Scientist: The target is the transcription antitermination protein NusB from Robiginitomaculum sp.

Target sequence: MNSAAQNHAKQHAIERRTARLRAVQALFQMDIGGMGARRVIEEFKENRLEGVDDTGAEGVADIALFEKLVRGVVEHQTAIDKAISAHLAKNWRLDRLDATVRGILRAASFEILQAPGTPTKVILDEYTDITGDFFSGPERGFVNAALDALARDERKDVLNA

Starting binder: MSVDVEELLFLIISPDAEKSTAALEQIRESLKSGEIDPAEAASEVEKFIKSSDSGNEKFSRRKRIKLKTLLYFLEYLAKEQQ

Predicted structure:
């Protein structure tokens, strides 16, 4: 296979990862500011979907994926929050988590519940990596454990229904 | 008790999650009360990020992402006031 096809696939992966990061940032902003999804999405699309990192870790965000994630979390929020809450460690509450952690869990859980075409490993790897973009402590393990438990239950349950 | 935005930014990028979360909550409360102006706070965040370019140690990707995430929020609030 030629190197142009490999470069295109690499760019696509960066664009999707950037979209996921921007969606987490948008969800954070909505959460702490009490803002509506429509206005926040418009603000991000206007001037925040561009790559901001010269190292190549970010690129232009996949606009369609960004919108799907933010709108999807809002549209399905009750089911998403219920699923997350069922898989948090005992005595943890979703509303008491750091707002960025909550945004990560919401976006990842939307994909687990509503994007069956995206492999579970991809979702977990991407959002665990995004957690590492924000936190240097135990948050990666916490997020990975919650999402792994949720995916085993929800994707297994879809197959066994 | 005056609000020192720069001091709060140091806490936000701290590896200590408890301190980081508390600092963010203080910024939220100060924005709500009007003790912090969003446009001025956004300017402070931009200066803080740029200070790493001239300092002894560049901010890591993690620190820069946390600061940019806060900056996006502050910029939105500043636009709402205009």
């Amino acid at each position: 296979m030629n190197s142009a096809a490999q470069n295109h696939a690499k760019q696509h992966a960066i664009e999707r990862r950037t979209a996921r990061l921007r969606a987490v940032q948008a969800l954070f902003q909505m959460d702490i500011g009490g803002m509506g999804a429509r206005r926040v999405i418009e603000e991000f699309k206007e001037n925040r979907l561009e790559g901001v990192d010269d190292t190549g870790a970010e690129g232009v965000a996949d606009i369609a994926l960004f919108e799907k994630l933010v709108r999807g979390v809002v549209e399905h929020q009750t089911a998403i929050d219920k699923a997350i809450s069922a898989h948090l460690a005992k005595n943890w509450r979703l509303d008491r988590l750091d707002a960025t952690v909550r945004g990560i869990l919401r976006a990842a859980s939307f994909e687990i519940l509503q994007a069956p075409g995206t492999p579970t490993k991809v979702i977990l790897d991407e959002y665990t990596d995004i957690t590492g973009d924000f936190f240097s402590g135990p948050e990666r393990g916490f997020v990975n454990a919650a999402l792994d438990a949720l995916a085993r239950d929800e994707r297994k349950d879809v197959l066994n229904a | 008790m005056s609000v020192d935005v720069e001091e709060l930014l140091f806490l936000i990028i701290s590896p200590d999650a408890e301190k980081s979360t508390a600092a963010l909550e203080q910024i939220r409360e100060s924005l709500k009360s009007g003790e912090i102006d969003p446009a001025e706070a956004a300017s402070e965040v931009e200066k803080f990020i740029k200070s790493s370019d001239s300092g002894n140690e560049k901010f890591s990707r993690r620190k820069r992402i946390k600061l940019k995430t806060l900056l996006y929020f502050l910029e939105y609030l500043a636009k709402e006031q205009q």

Colleague: Every structure, and every gain, loss or tie in binding, is computed rather than measured.

Scientist: For the first round, how do you rate R28S as a change to the binder?

Colleague: Neutral for predicted binding, most likely. In helix 2, the binder's R28 lies against target I32 and hydrogen bonds to its backbone. The short serine only grazes I32, so that hydrogen bond appears dispensable. The starting design stays.

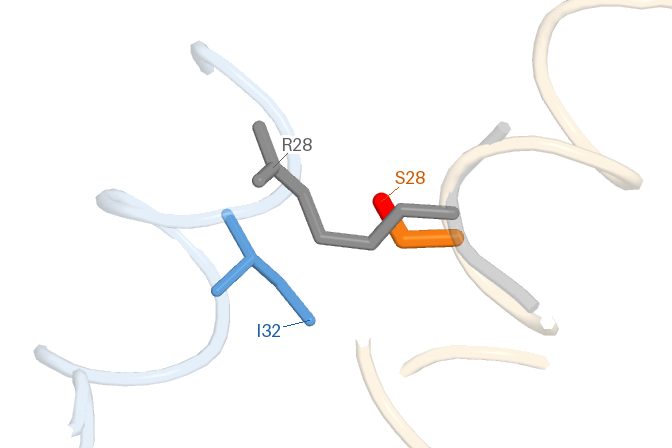
Close-up of R28S beside target I32, with the old side chain gray, the new one orange and target residues blue. Only one of the repeated predictions is pictured each time, with dashes for its possible hydrogen bonds; some don't hold up in repeat predictions, and the text doesn't count them.

Scientist: Could I65N weaken the interaction with the target?

Colleague: Yes, it is predicted to weaken it greatly. The binder's I65, in helix 4, nestles against target L21, D133 and F134. Asparagine keeps F134 and hydrogen bonds to the D133 backbone, but loses L21. The binder's T21 and R61 also lose polar links to target D98 and E58. A small polar group probably suits this largely hydrophobic patch poorly, and I65 stays.

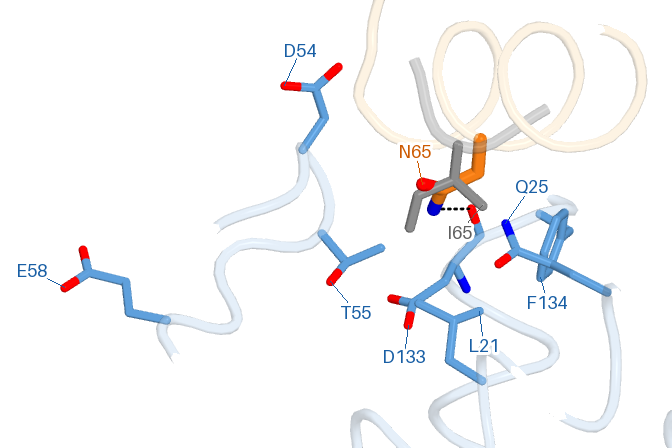
Close-up of I65N with target L21, D133 and F134.

Scientist: Does R28A give better affinity than the best design so far?

Colleague: Yes, predicted affinity is better, and R28A is carried forward. Alanine still rests on target I32, without the backbone hydrogen bond. Elsewhere, the binder's K68 gains a salt bridge to target D54, while its K79 loses one to target E46. These exchanges don't clearly explain the gain.

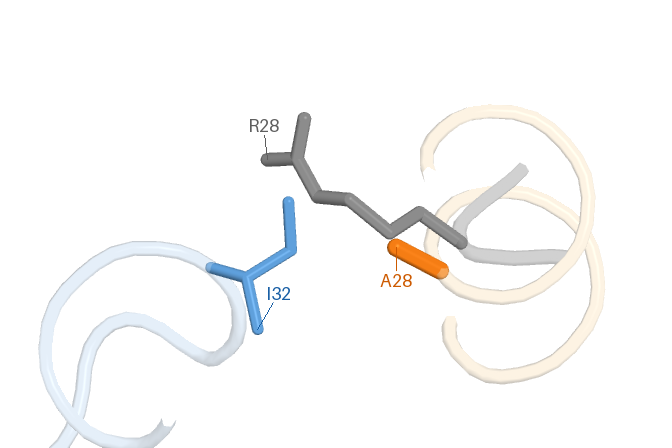
Close-up of R28A with target I32.

Scientist: Might the I12F/T21I/S43A/I65L variant be expected to bind more poorly?

Colleague: No, it is expected to bind better, so all four mutations are kept. On the binder, L65 covers the same target L21, D133 and F134 as isoleucine did. I21, in helix 2, leans on target D98 without threonine's hydrogen bond. F12, in helix 1, just reaches target F28, and position 43, in helix 3, has no lasting contact before or after. Leucine may fit its patch better, but no single mutation can take the credit.

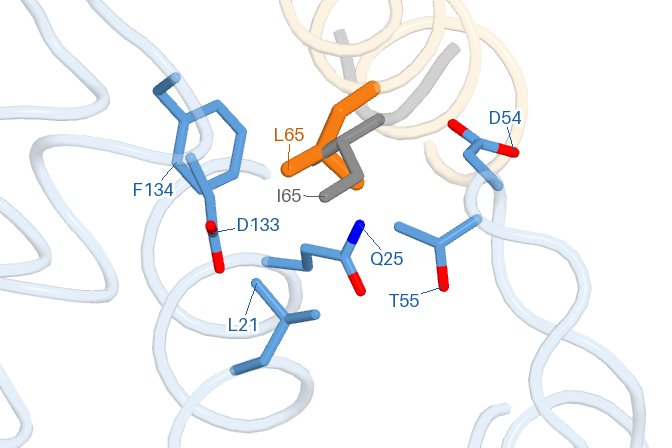
Close-up of I65L with target L21, D133 and F134.

Scientist: After K79H, does the binder hold the target more or less tightly?

Colleague: Apparently neither, as predicted binding is about the same. Late in helix 4, the binder's K79 now forms salt bridges with target E43 and E46. Histidine, shorter and mostly uncharged, makes just a hydrogen bond to E43. Those bridges seem to add little, perhaps because water competes for the charges. The mutation isn't kept.

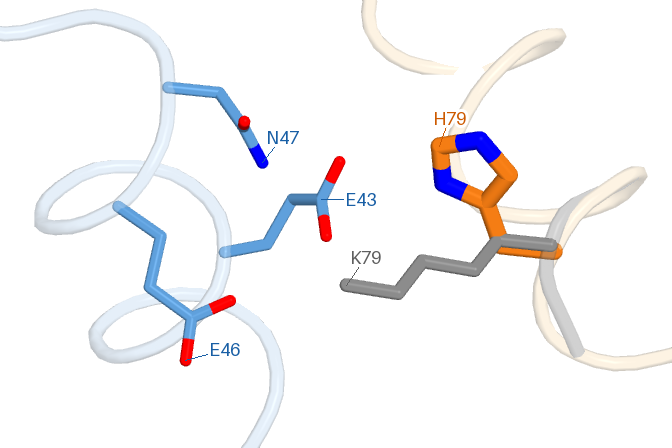
Close-up of K79H with target E43 and E46.

Scientist: How do you rate T69Y/L70F/E75Y/K79R?

Colleague: Very harmful to predicted binding, most likely, so the set is dropped. These all lie in helix 4. Beforehand, the binder's T69 hydrogen bonds to target Q25 and touches target F28, which its L70 also brushes. Its E75 pairs with target R48, and its K79 with target E43 and E46. The variant has no reliable modelled placement, so its contacts are unknown. A tyrosine may be too large for the threonine's spot, but that is a guess.

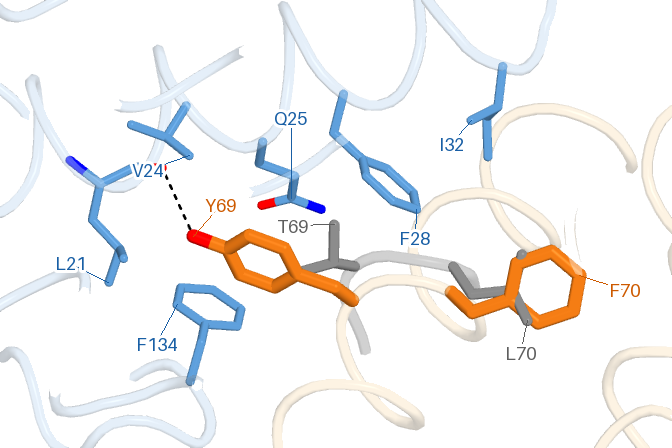
Close-up of T69Y/L70F with target Q25 and F28.

Scientist: Could F12R/L24F/R62P/F73N weaken the interaction?

Colleague: Yes, a severe weakening is predicted, and none of it is kept. Before the change, the binder's F12 skims target F28, and its L24, in helix 2, sits on target F28 and I32. In helix 4, its R62 lies along target G132 to S136, and its F73 covers target Q29, I32, G33 and M35. Again the new complex is too uncertain to read. Proline could disturb helix 4, though the other mutations may contribute too.

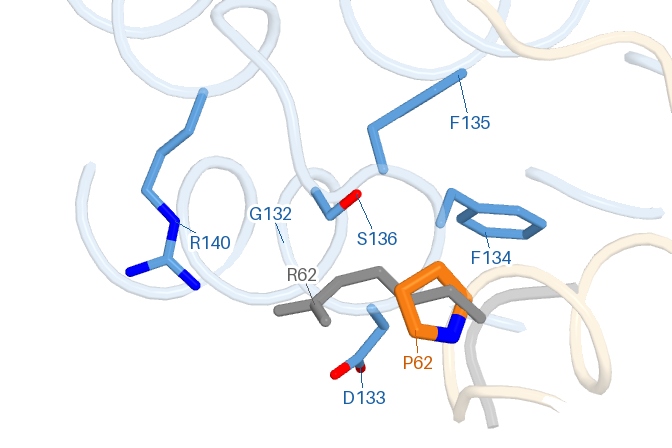
Close-up of R62P with target residues G132 to S136.

Scientist: Does S20G/K68L/Y72E/Y76K improve affinity over the best design so far?

Colleague: No, predicted affinity is poorer, so it is set aside. In helix 4, the binder's Y72 lies against target Q25, F44 and R48. Glutamate gives these up for a salt bridge to target R22 and a hydrogen bond to target Q29. The binder's K76 keeps target Q29, M35 and E43, but loses tyrosine's contact with R39. Its L68 forfeits the bridge to target D54, and G20 loses a faint touch on target D98. The new polar links may not repay the lost aromatic packing.

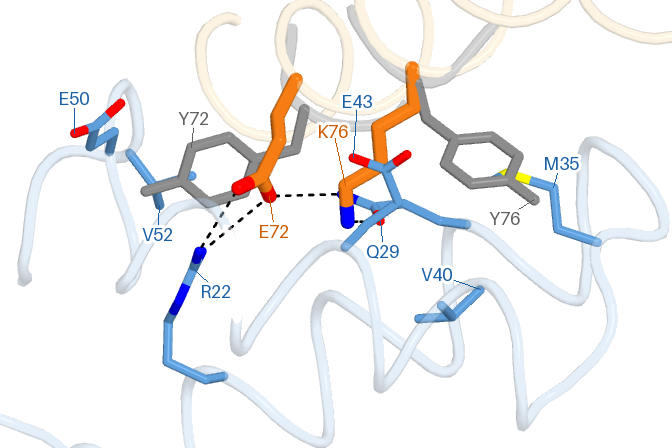
Close-up of Y76K/Y72E with target R22, Q29, M35 and E43.

Scientist: Would you expect A28R/F59Q/Y72W/Y76S to bind more poorly?

Colleague: No, better binding is predicted, and this becomes the best design so far. The binder's W72 retains target Q25, F44 and R48, and its larger ring also reaches R22. Its small S76 hydrogen bonds to target Q29, R39 and E43 while still touching M35. Its R28 regains the bond to the target I32 backbone, and Q59, in helix 4, brushes target S136, where phenylalanine had no stable contact. Broader packing at 72 and polar bonds at 76 plausibly help, but neither is tested alone.

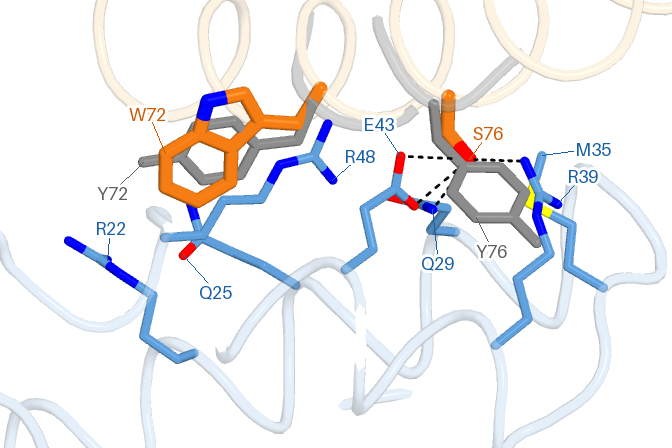
Close-up of Y76S/Y72W with target R22, Q25, Q29, R39, E43 and R48.

Scientist: With E57P/F73L/S76H/E80L, is binding tighter or looser?

Colleague: Neither, by the predictions, so the set isn't adopted. In helix 4, the binder's L73 holds target Q29 and I32 but lets go of G33 and M35. Its H76 keeps only the hydrogen bond to target Q29, while resting on M35, R39, V40 and E43. Its L80 trades a salt bridge with target R39 for packing against R39 and M35. Position 57 stays clear of the target. Added packing may offset the lost bonds.

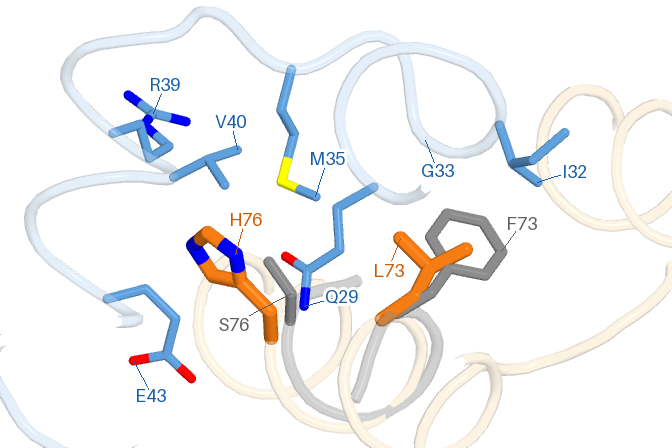
Close-up of S76H/F73L with target Q29, I32, M35, R39 and E43.

Scientist: What is your rating of K68R?

Colleague: Most likely neutral for predicted binding. In the best design so far, the binder's K68 has no lasting target contact. Arginine reaches a target loop, forming a salt bridge with D54 and touching T55. An extra charge pair there seems to be worth little, so lysine stays.

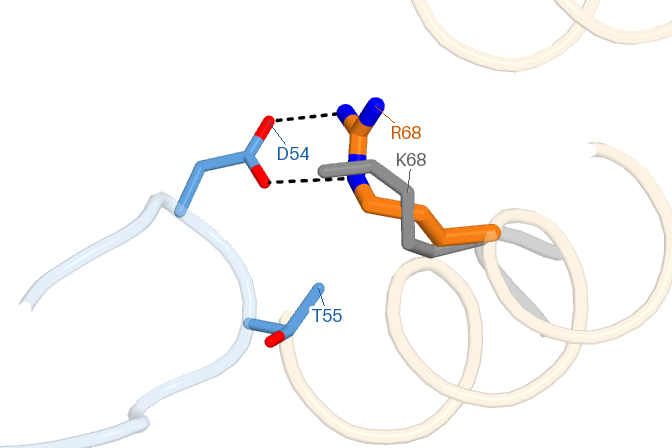
Close-up of K68R with target D54 and T55.

Scientist: Could L24G/Q59E/R62M/W72L weaken the interaction?

Colleague: Yes, the predicted loss is large, and the set is discarded. The binder's G24 has no side chain to cover target F28 and I32, and its L72 no longer reaches target R22. Its M62 lacks arginine's hydrogen bonds to the target G132 and F135 backbone and loses F134. E59 slips away from target S136. Less packing at several sites is a plausible cause, and glycine may also loosen helix 2.

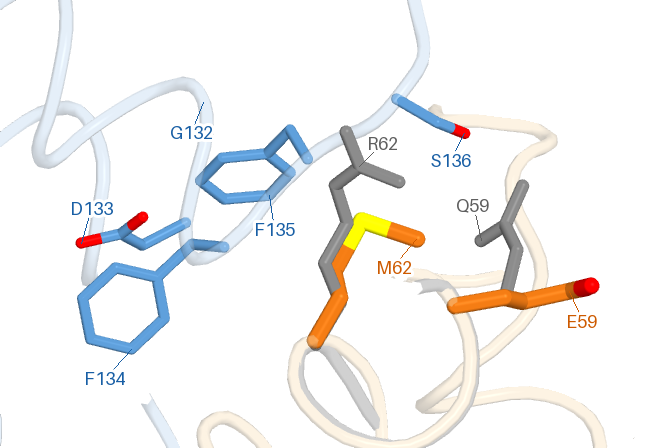
Close-up of R62M/Q59E with target residues G132 to S136.

Scientist: Does R28E/R62W/L70M/E75K have better affinity than the best design so far?

Colleague: No, its computed affinity is lower, so it isn't kept. The binder's E28 still touches target I32, minus the hydrogen bond. Its W62 meets only target F134 and S136, and M70 loses a glancing contact with target F28. Its K75 replaces a salt bridge to target R48 with a like charge nearby. That reversal may hurt, but its share can't be separated from the rest.

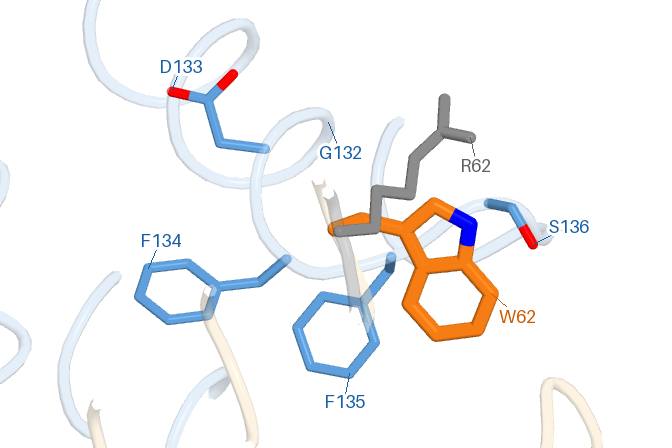
Close-up of R62W with target residues G132 to S136.

Scientist: Might A17P/R64K/F73L/E80L be expected to bind more poorly?

Colleague: No, similar binding is expected, and the best design so far stands. The binder's L73 exchanges target G33 and M35 for F28, keeping Q29 and I32. Its L80 again swaps the bridge to target R39 for packing on R39 and M35. Position 17, in helix 2, only skims target E139 either way, and position 64, in helix 4, shifts a faint contact from target D54 to T55. Leucine seems tolerable at both 73 and 80.

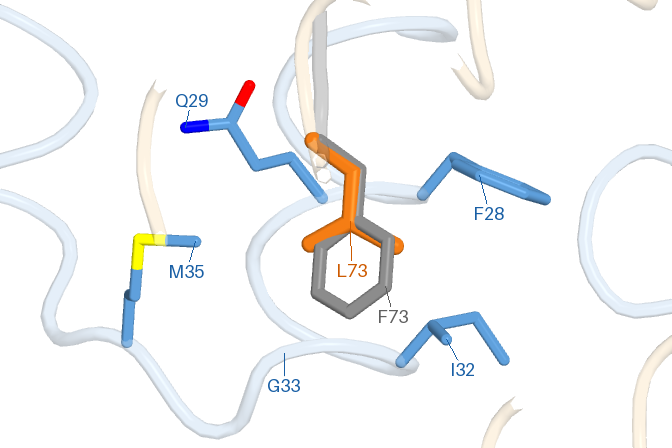
Close-up of F73L with target F28, Q29, I32, G33 and M35.

Scientist: After F73A, is the target bound more or less tightly?

Colleague: Apparently neither, since modelled binding hardly moves. Alanine touches target F28 and Q29, giving up I32, G33 and M35. The binder's L70 settles onto target F28, while its R28 and S76 lose hydrogen bonds to target I32 and R39. Despite its broad contacts, the ring looks dispensable, perhaps because neighbours adjust. With no gain, F73 stays.

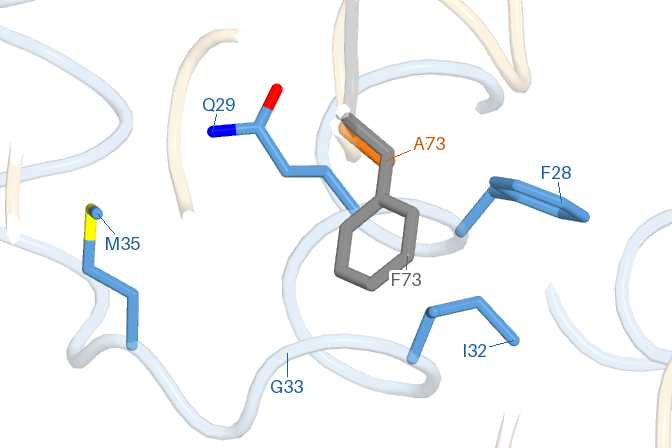
Close-up of F73A with target F28, Q29, I32, G33 and M35.

Scientist: How would you rate R61H/R62I/L77M/E80D?

Colleague: Probably neutral for predicted binding, so it isn't carried forward. The binder's I62 loses arginine's backbone hydrogen bonds but lies against target F134, F135 and S136. Its H61 bonds to the target D54 backbone, where R61 had no stable contact by this stage. Its M77 has less contact with target M35 than leucine, and D80 keeps the bridge to target R39. The binder's Q59 and K66 also gain contacts around target F134 to S136, which may compensate. Arginine at 62 is apparently replaceable in this setting.

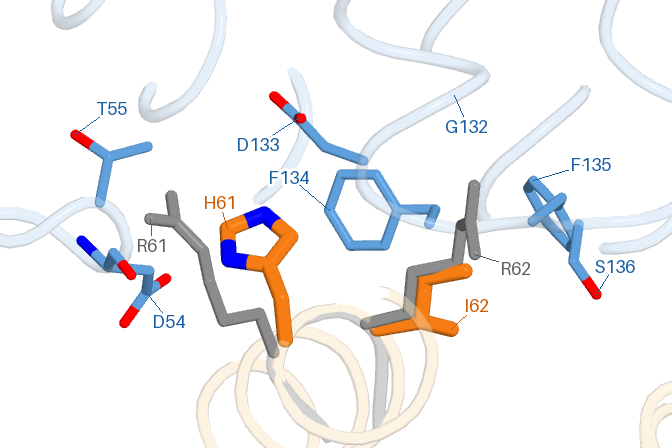
Close-up of R62I/R61H with target D54 and residues G132 to S136.

Scientist: Could I21L/R28A/L65F/K66R weaken the interaction?

Colleague: Yes, it is predicted to weaken it sharply, and it is dropped. The binder's F65 keeps target L21, D133 and F134 and adds T55. Its R66 firms up lysine's faint contacts, bridging to target D98 and resting on F134 and F135. Its L21 moves from target D98 to R96, and A28 only grazes target I32. Farther along, the binder's S76 and E80 lose their bonds to target R39. The bulkier ring might displace helix 4, though that is only an inference from a combined change.

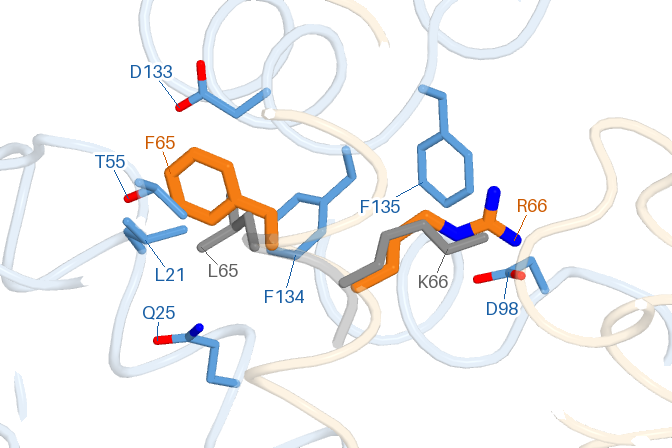
Close-up of L65F/K66R with target L21, T55, D98, D133, F134 and F135.

Scientist: Which design is best overall?

Colleague: The one from round nine, predicted to bind far better than the start, with a confidently modelled interface. It carries I12F/T21I/S43A/F59Q/I65L/Y72W/Y76S, with arginine restored at 28.

Final binder: MSVDVEELLFLFISPDAEKSIAALEQIRESLKSGEIDPAEAAAEVEKFIKSSDSGNEKQSRRKRLKLKTLLWFLESLAKEQQ

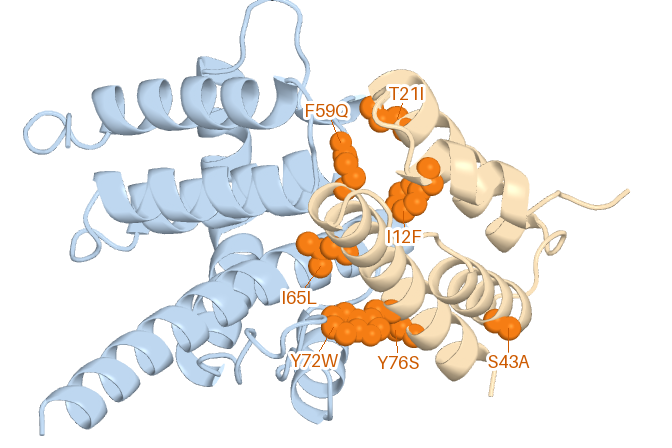
The whole final complex, with the target pale blue, the binder pale orange and the side chains that differ from the start as orange spheres.

Scientist: What does this target want from a binder?

Colleague: The predictions favor an interface carried by helix 4, with support from helix 2. The clearest preference is at binder position 65, for leucine or isoleucine against target L21 and F134. Combined mutations suggest a large aromatic at 72 against target Q25, F44 and R48, and a hydrogen-bonding residue such as serine at 76 near target Q29, R39 and E43. They also support keeping the binder's L24 on target F28 and I32, its T69 beside target Q25, and its E75 opposite target R48.

Arginine suits binder position 62, though isoleucine can be tolerated. Positions 28, 68, 73, 79 and 80 allow some variety, and an extra salt bridge need not improve predicted binding. The predictions argue against asparagine at 65 and, less directly, against bulky rings at 65 or 69, proline at 62, glycine at 24, glutamate at 72 and a positive charge at 75.